The target was a SnoaL-like domain-containing protein with the sequence: MNTQDVANQWKTMCEQGKNLECIEQLYAENIVSREMPGMPNEVTTGKQNVWNKSKAWEDSVESVHASEIGEPVVAGNFFTAKMGFDCTFKEGGRQKMEEVCVYEVKDGKITSEQYFYSMP

The starting binder was a nanobody (VHH), numbered sequentially along its chain: EVQLLESGGGEVQPGGSLRLSCAASGFTSGLDDASWYRQAPGKQREWVSVIEDDGSTRYAESVKGRFTISRDNAKNTLYLQMSSLRAEDTAVYYCAKPLNAYVHAPLHYWGQGTLVTVKP

Predicted structure:
């Protein structure tokens, strides 16, 4: 799969709420996931650890009011998309957020992801 | 009810020192990952320092060598020891905690802030 194929599959799976399956199928074993500088757990390495991180997020959600997965933009071995959610969390109330993530693709797998978002 | 409460702010001369405290209450896991941020008038809130669950610390370049973050788990209190204070350190200082250790999300819990004024 080329980078566009990976981006298309990523969008389809994320829109279906198959975030854990997306990690299982599309992420490289040596994936590097980065939050913004200064965030706790700024860097997460390894597919299992990224899966565990996504699972913890899913388990923290009480209800989803809205979500949006933007159309991926591909350039070379990278793709990026805007994502948004409006969720109520079990501990923390309702939060709305928008973010951009940049994904790097090698050999048909996502090898890095970098998230960007505004601080409140 | 969860709460973060900052204290220890005040006026200080250039070159002076202050110790900020952040008392946490109501959190099931205490202060696992915790951060200091600051916001000068008219500016966006910026990261200052983080202490992670394993005790590792990181600092913004602008404060490295002058500020020390620490945590007292028995008292559920986060500290920021500030020394060699400069006019540009004038800001409201906030402590913050993520929603949980594995979520890809901005810090969710914020205190009300404590004002630090470094006189010109």
């Amino acid at each position: 799969m080329n980078t566009q194929d990976v981006a298309n599959q990523w969008k389809t799976m994320c829109e279906q709420g198959k975030n854990l399956e997306c990690i299982e199928q599309l992420y490289a074993e040596n994936i590097v996931s980065r939050e913004m500088p200064g965030m706790p757990n700024e860097v997460t390495t390894g597919k299992q650890n990224v899966w565990n991180k996504s699972k913890a997020w899913e388990d923290s959600v009480e209800s989803v009011h809205a979500s949006e997965i933007g159309e991926p933009v591909v350039a070379g071995n990278f793709f990026t998309a805007k994502m948004g959610f409006d969720c109520t969390f079990k501990e923390g109330g309702r939060q709305k957020m928008e973010e951009v993530c940049v994904y790097e693709v090698k050999d048909g797998k996502i090898t890095s992801e970098q998230y960007f978002y505004s601080m409140p | 009810e969860v709460q973060l409460l900052e204290s220890g702010g005040g006026e200080v001369q250039p070159g002076g020192s202050l110790r900020l405290s952040c008392a946490a209450s109501g959190f099931t896991s205490g202060l696992d990952d915790a951060s200091w941020y600051r916001q000068a008038p008219g500016k966006q809130r910026e990261w200052v320092s983080v202490i992670e669950d394993d005790g590792s610390t990181r600092y913004a370049e602008s404060v490295k060598g002058r500020f020390t973050i620490s945590r007292d788990n028995a008292k559920n209190t986060l500290y920021l020891q500030m020394s060699s204070l400069r006019a540009e350190d004038t800001a409201v200082y906030y402590c913050a905690k993520p929603l949980n250790a594995y979520v890809h999300a901005p810090l969710h819990y914020w205190g009300q802030g404590t004002l630090v004024t470094v006189k010109p």

Binding was never measured, and all structures and outcomes described here were computed by a structure prediction model.

The first step applied Y102F + P106L to CDR3 of the starting design, which served as the reference. Y102 had rested against the target's helical residues K53 and A56, and P106 against its M97 and Y117. Computed binding went down, and the variant could not be placed reliably on the target. Either the lost hydroxyl or the exchange of a rigid proline for a bulkier leucine may have been responsible.

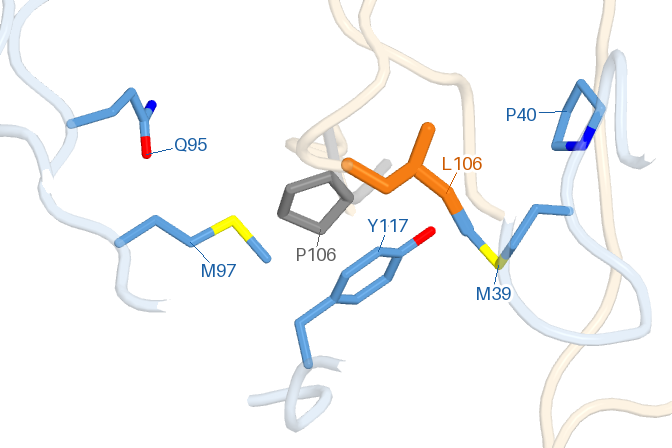
P106L near target M97 and Y117, with the old side chain in gray, the new one in orange and target residues in blue. Each close-up shows one of several predicted models, with close polar atoms joined by dashes; the text follows the consensus of the predictions, so the two can differ.

The second step combined D33N + H104F. D33, in CDR1, had contacted target P40, while H104, in CDR3, had lain against target E35, K53 and Y115 and hydrogen-bonded to E99. Predicted binding was weaker, and the binding mode became uncertain. Phenylalanine cannot form the histidine's hydrogen bond and may suit these acidic neighbors poorly, although its effect was not separated from that of D33N.

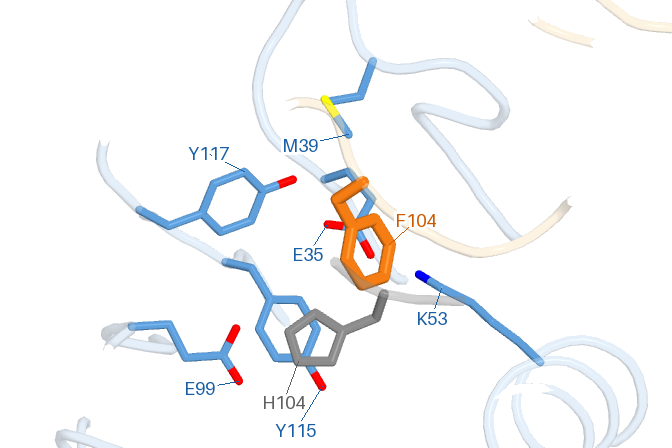
H104F overlaid on the reference pose, among target E35, K53, E99 and Y115.

In T28N + P98L, the CDR1 threonine had only grazed target E91, whereas the CDR3 proline had sat against target P40. The variant was inferior by the score and gave no dependable contacts. P98 may help shape the base of CDR3, a role that leucine would fill poorly.

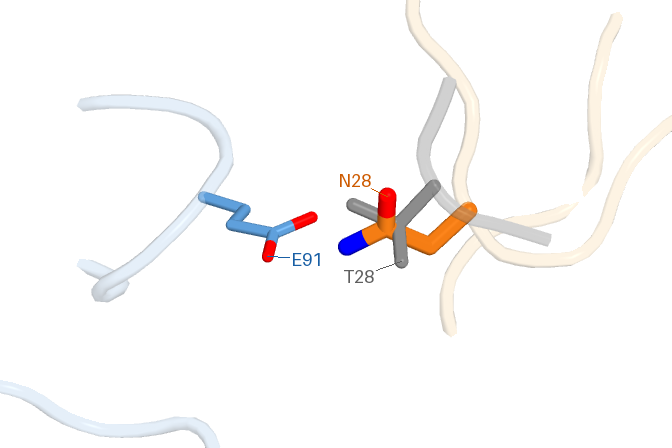
T28N overlaid on the reference pose, beside target E91.

N100H + V103K altered two CDR3 residues near a target helix. N100 had brushed target A56 and S60, and V103 had leaned on target W57. The pair was expected to reduce affinity, and the model settled on no clear complex. Placing a charged lysine where valine had met an aromatic ring was one plausible cost.

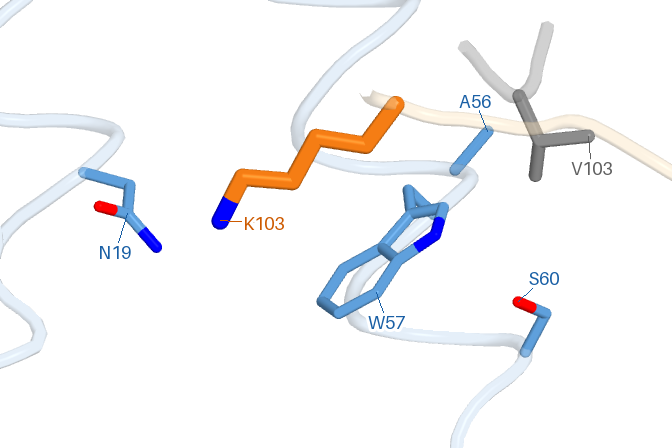
V103K overlaid on the reference pose, with target A56, W57 and S60.

The single mutation A105R enlarged a CDR3 residue that had made only glancing contact with target E35, M39, M97 and Y117. Computed binding fell, and no trustworthy pose emerged. Despite the acidic residues nearby, the loop in this version of the binder may have been unable to accommodate so long a side chain.

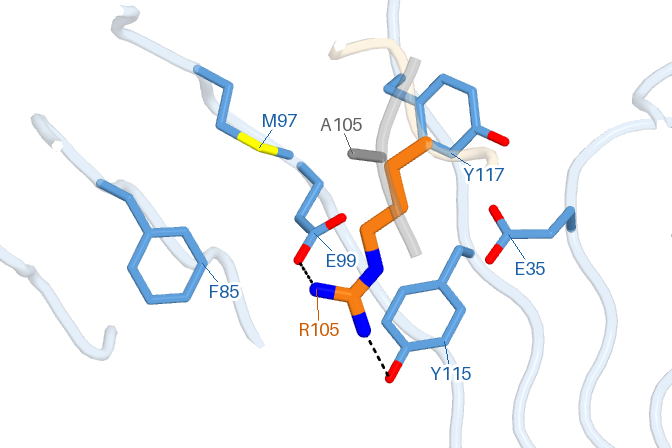
A105R with target E35, M97, E99 and Y117.

P98W + N100K replaced the binder proline that met target P40 and the asparagine that skimmed target A56 and S60. Predicted binding weakened, leaving the new side chains without reliable positions. As with P98L, a large residue may have disturbed the base of CDR3, but the lysine could equally have contributed.

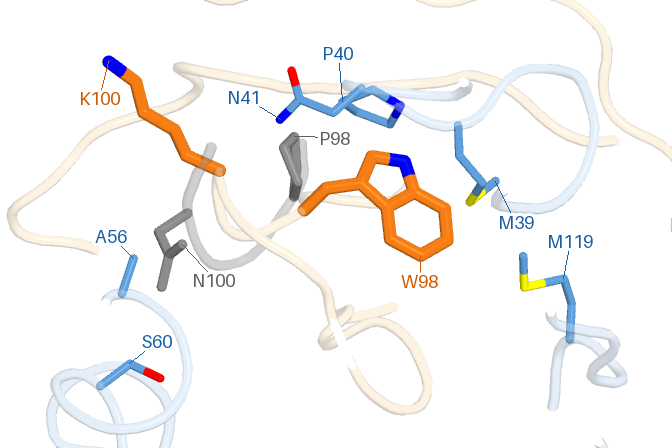
P98W + N100K near target P40, A56 and S60.

Next came L99S, at a CDR3 leucine that had nestled against target F89 and G92. This mutation was expected to reduce affinity. The resulting complex was too uncertain to inspect, but a small polar serine would probably sacrifice the nonpolar contact with the target's F89 ring.

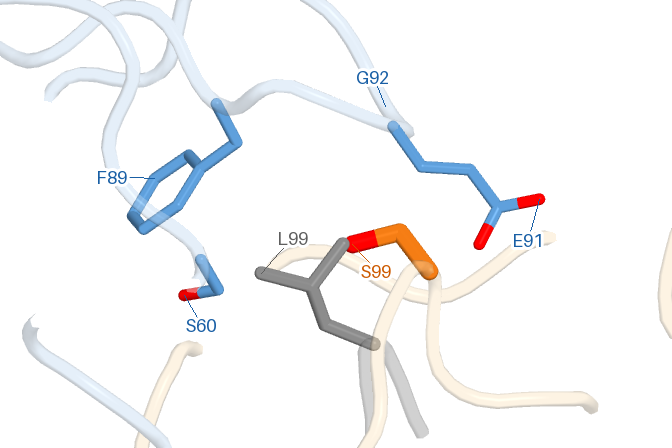
L99S beside target F89, E91 and G92.

H108I changed a CDR3 histidine that had no persistent partner on the target. The variant proved inferior by the score and lacked a well-defined pose. The contacts did not explain this result, although a β-branched residue might have altered the loop's conformation.

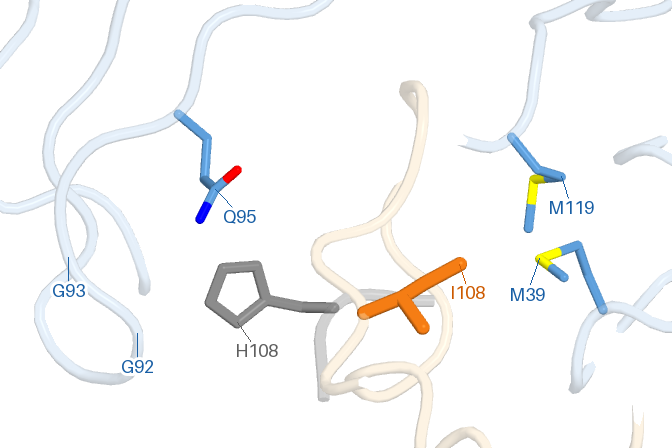
H108I with target M39, Q95 and M119.

E52Y + L107M paired a CDR2 position in faint contact with target P40 and N41 with a CDR3 position that had no consistent contact. Computed binding was essentially unchanged, and the starting design remained the reference. Y52 hydrogen-bonded to target E42, M107 lay against target F85, Q95 and M97, and binder V50 reached target G38. However, binder D33 left target P40, and binder R58 lost its hydrogen bond to the backbone of target M39, so gains and losses may have canceled.

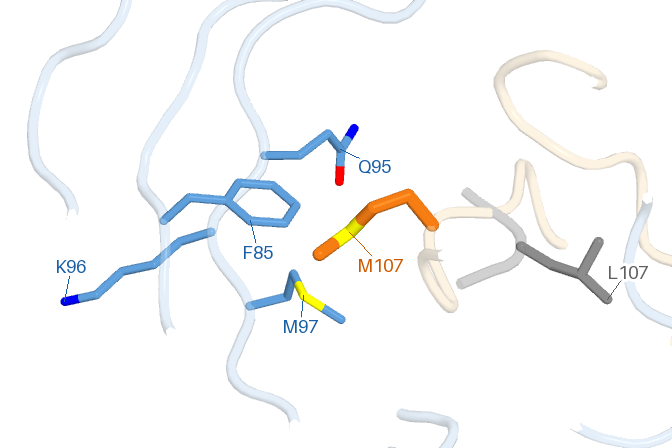
L107M near target F85, Q95 and M97, with the earlier binder overlaid on the new pose.

N100F put an aromatic ring in place of the binder asparagine at the edge of target A56 and S60. Predicted binding was weaker, with no credible placement of the nanobody. Because the asparagine had touched the target so lightly, its value may have lain in its small size, its polarity or its influence on loop shape.

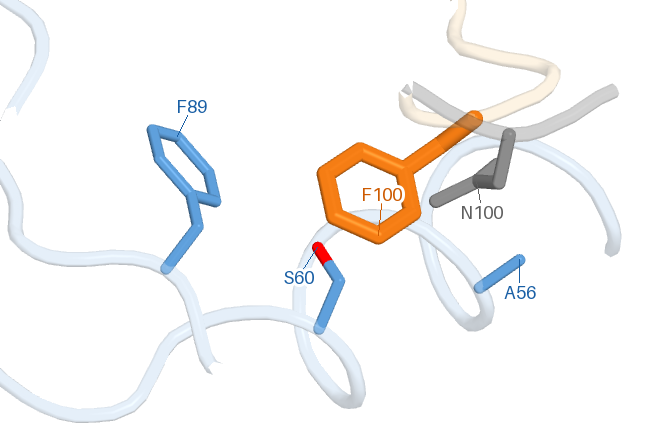
N100F with target A56, S60 and F89.

E52R + Y109R introduced two arginines. E52 had lightly touched target P40 and N41, while Y109, in CDR3, had contacted target G92 and hydrogen-bonded to the backbone of E91. The variant was equivalent by the score and was not retained. Both arginines merely grazed those same neighbors, and binder R58 lost its bond to the target M39 backbone. The tyrosine's hydrogen bond therefore appeared dispensable.

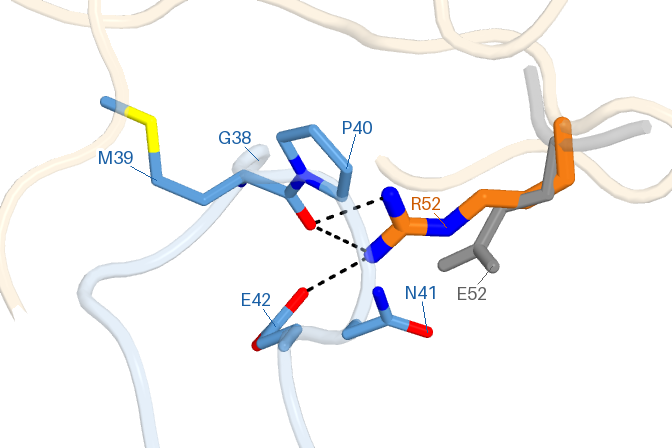
E52R beside target P40, N41 and E42.

E52I + Y109E revisited the same binder positions, the first bordering target P40 and N41 and the second engaging target E91 and G92. Computed binding stayed about level, and the reference was kept. I52 settled against target P40, E109 made no lasting contact, and the contacts of binder L99 with target F89 and binder H104 with target E35 disappeared. Tolerance of such different side chains suggested that neither mutated position was decisive.

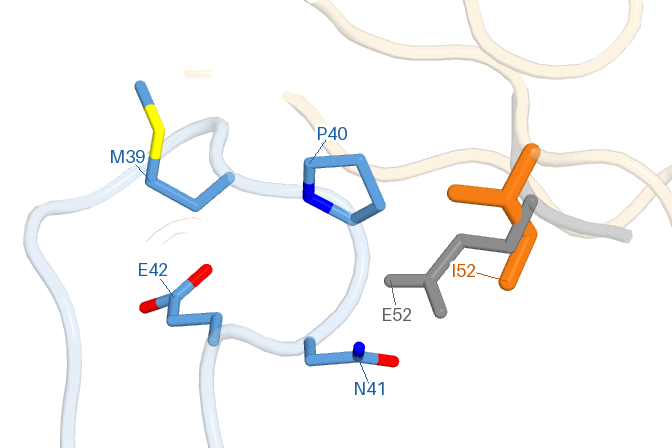
E52I beside target M39, P40 and N41.

N100Y + P106M enlarged both the binder asparagine near target A56 and S60 and the proline resting on target M97 and Y117. The combination was expected to reduce affinity, and its interface could not be assigned with confidence. The result echoed the variants containing N100F and P106L, suggesting that bulk was unwelcome at one or both sites.

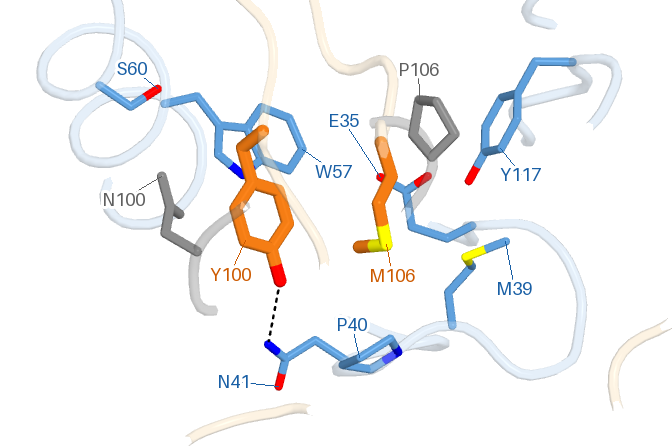
N100Y + P106M with target M39, W57, S60 and Y117.

D33W + P106G enlarged the CDR1 residue touching target P40 and removed the CDR3 proline ring from target M97 and Y117. Computed binding went up, and this variant became the reference. W33 covered target M39 and P40 and hydrogen-bonded to the backbone of G38, while G106 only brushed target Y117 and M119. Binder H104 gained contact with target Y117, and binder R58 lost its bond to the target M39 backbone. The broad indole plausibly suited the nonpolar methionine and proline better than aspartate had, though the two mutations were not tested separately.

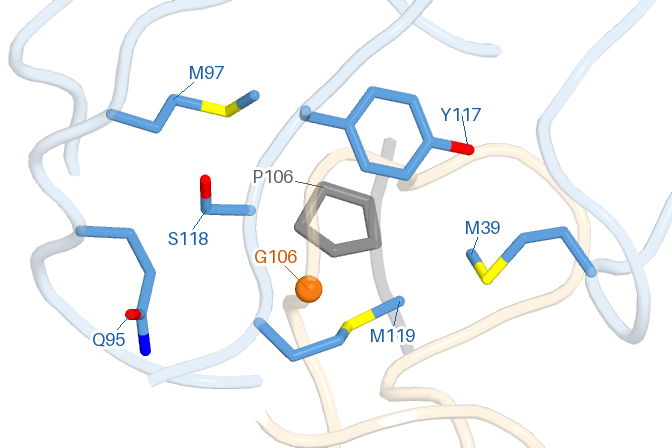
P106G with target M97, Y117 and M119.

A101M lengthened a CDR3 residue that had engaged target N41 through a hydrogen bond from its own backbone. Predicted binding was stronger, and the mutation was carried into the reference. M101 preserved that bond and added contact with target P40. The flexible, nonpolar side chain probably buried more of the proline already contacted by binder W33.

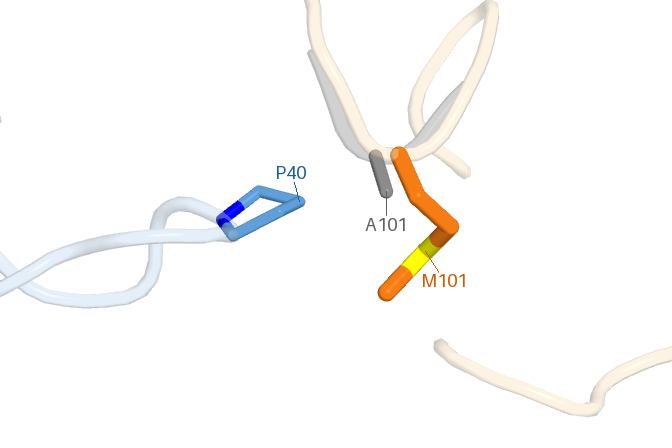
A101M beside target P40.

H104P + G106P placed two prolines in CDR3. In the reference, H104 had contacted target E35, W57 and Y115 and hydrogen-bonded to E99, while G106 had skirted target M39, Y117 and M119. Predicted binding was about the same, so neither mutation was adopted. Both prolines lay against target M97 and Y117, with P106 also reaching target M119. Binder R58 and N100 gained hydrogen bonds to the target's M39 backbone and S60, respectively, and binder V103 met target F89. Meanwhile, binder A105 lost contact with target M97 and Y117, and binder L107 with target F89. The loop seemed to have traded one set of contacts for another of similar worth.

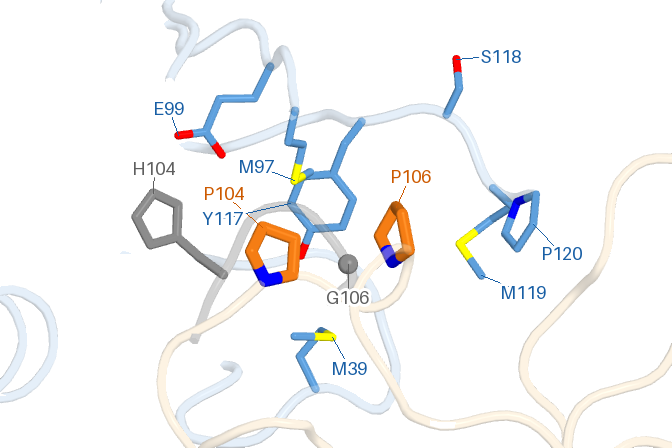
H104P + G106P with target M97, E99, Y117 and M119.

A105R + G106P replaced the binder alanine, which by then rested on target M97 and Y117, and the glycine loosely adjoining target M39, Y117 and M119. Computed binding went up sharply, making this variant the reference. R105 kept the alanine's contacts, formed a salt bridge with target E99 and hydrogen-bonded to the backbones of target E98 and S118, while its own backbone bonded to target E35. P106 now lay against target M39 and P40. Binder L99 shifted from target G92 and Q95 to E91, binder V103 gained target A56 and W57, and binder Y102 left target A56.

Arginine appeared to suit this site because its aliphatic stem could lie along the target's methionine and tyrosine while its charged tip reached a carboxylate and backbone oxygens. Yet A105R had weakened predicted binding in the starting design, which also carried P106. The two arginine variants differed only in binder W33 and M101, so one or both of these probably helped CDR3 adopt an arrangement in which the arginine fitted.

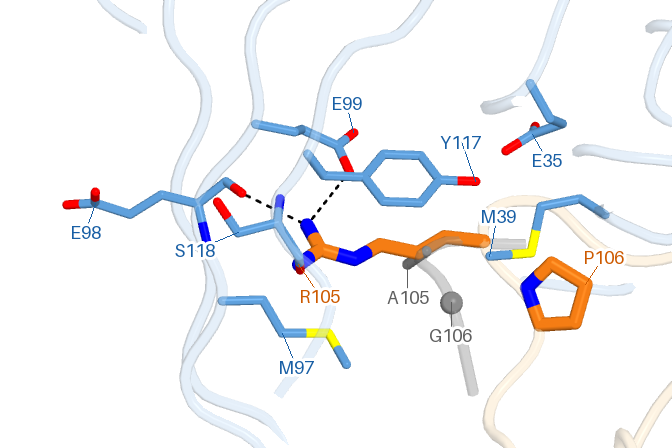
A105R + G106P among target E35, M39, M97, E99 and Y117, with the earlier binder overlaid on the new pose.

The best design overall was thus D33W + A101M + A105R, with position 106 returned to proline. It was far superior to the start by the score, had a confidently predicted interface, and carried the sequence: EVQLLESGGGEVQPGGSLRLSCAASGFTSGLDWASWYRQAPGKQREWVSVIEDDGSTRYAESVKGRFTISRDNAKNTLYLQMSSLRAEDTAVYYCAKPLNMYVHRPLHYWGQGTLVTVKP

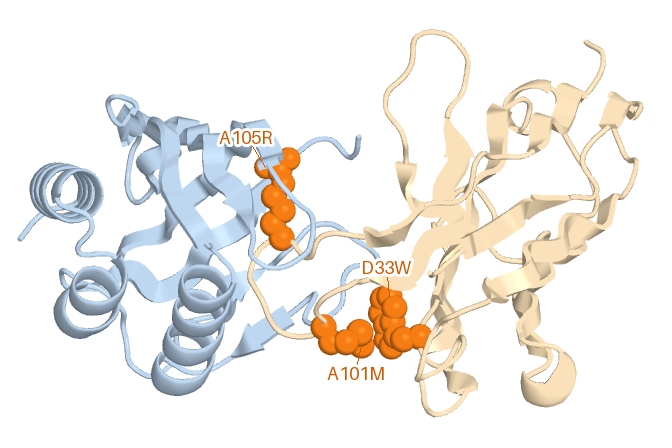
The whole final complex, with the target in pale blue, the binder in pale orange and the side chains of D33W + A101M + A105R as orange spheres.

Taken together, the predictions favored a binder that surrounded the target's M39 and P40 with nonpolar side chains: a large aromatic at position 33, methionine at 101 and prolines at 98 and 106. In that setting, they favored arginine at 105 to engage target E99 and the nearby backbone, alongside H104 hydrogen-bonding to target E35 and E99. Hydrophobic binder residues covered the adjoining surfaces, V103 at target A56 and W57 and L107 at target F89 and Q95. Framework residues Y37, R45 and W110 gathered around target M119, framework W47 met target P37 and G38, and R58 of CDR2 formed a salt bridge with target E42, although none of these five was varied.

Binder positions 52 and 109 accepted varied chemistry without predicted benefit. The predictions disfavored serine at 99, phenylalanine at 100, isoleucine at 108, and arginine at 105 in the absence of W33 and M101. On the less certain evidence of paired mutations, they also argued against bulky residues at 98 or 106, lysine at 103 and phenylalanine at 104.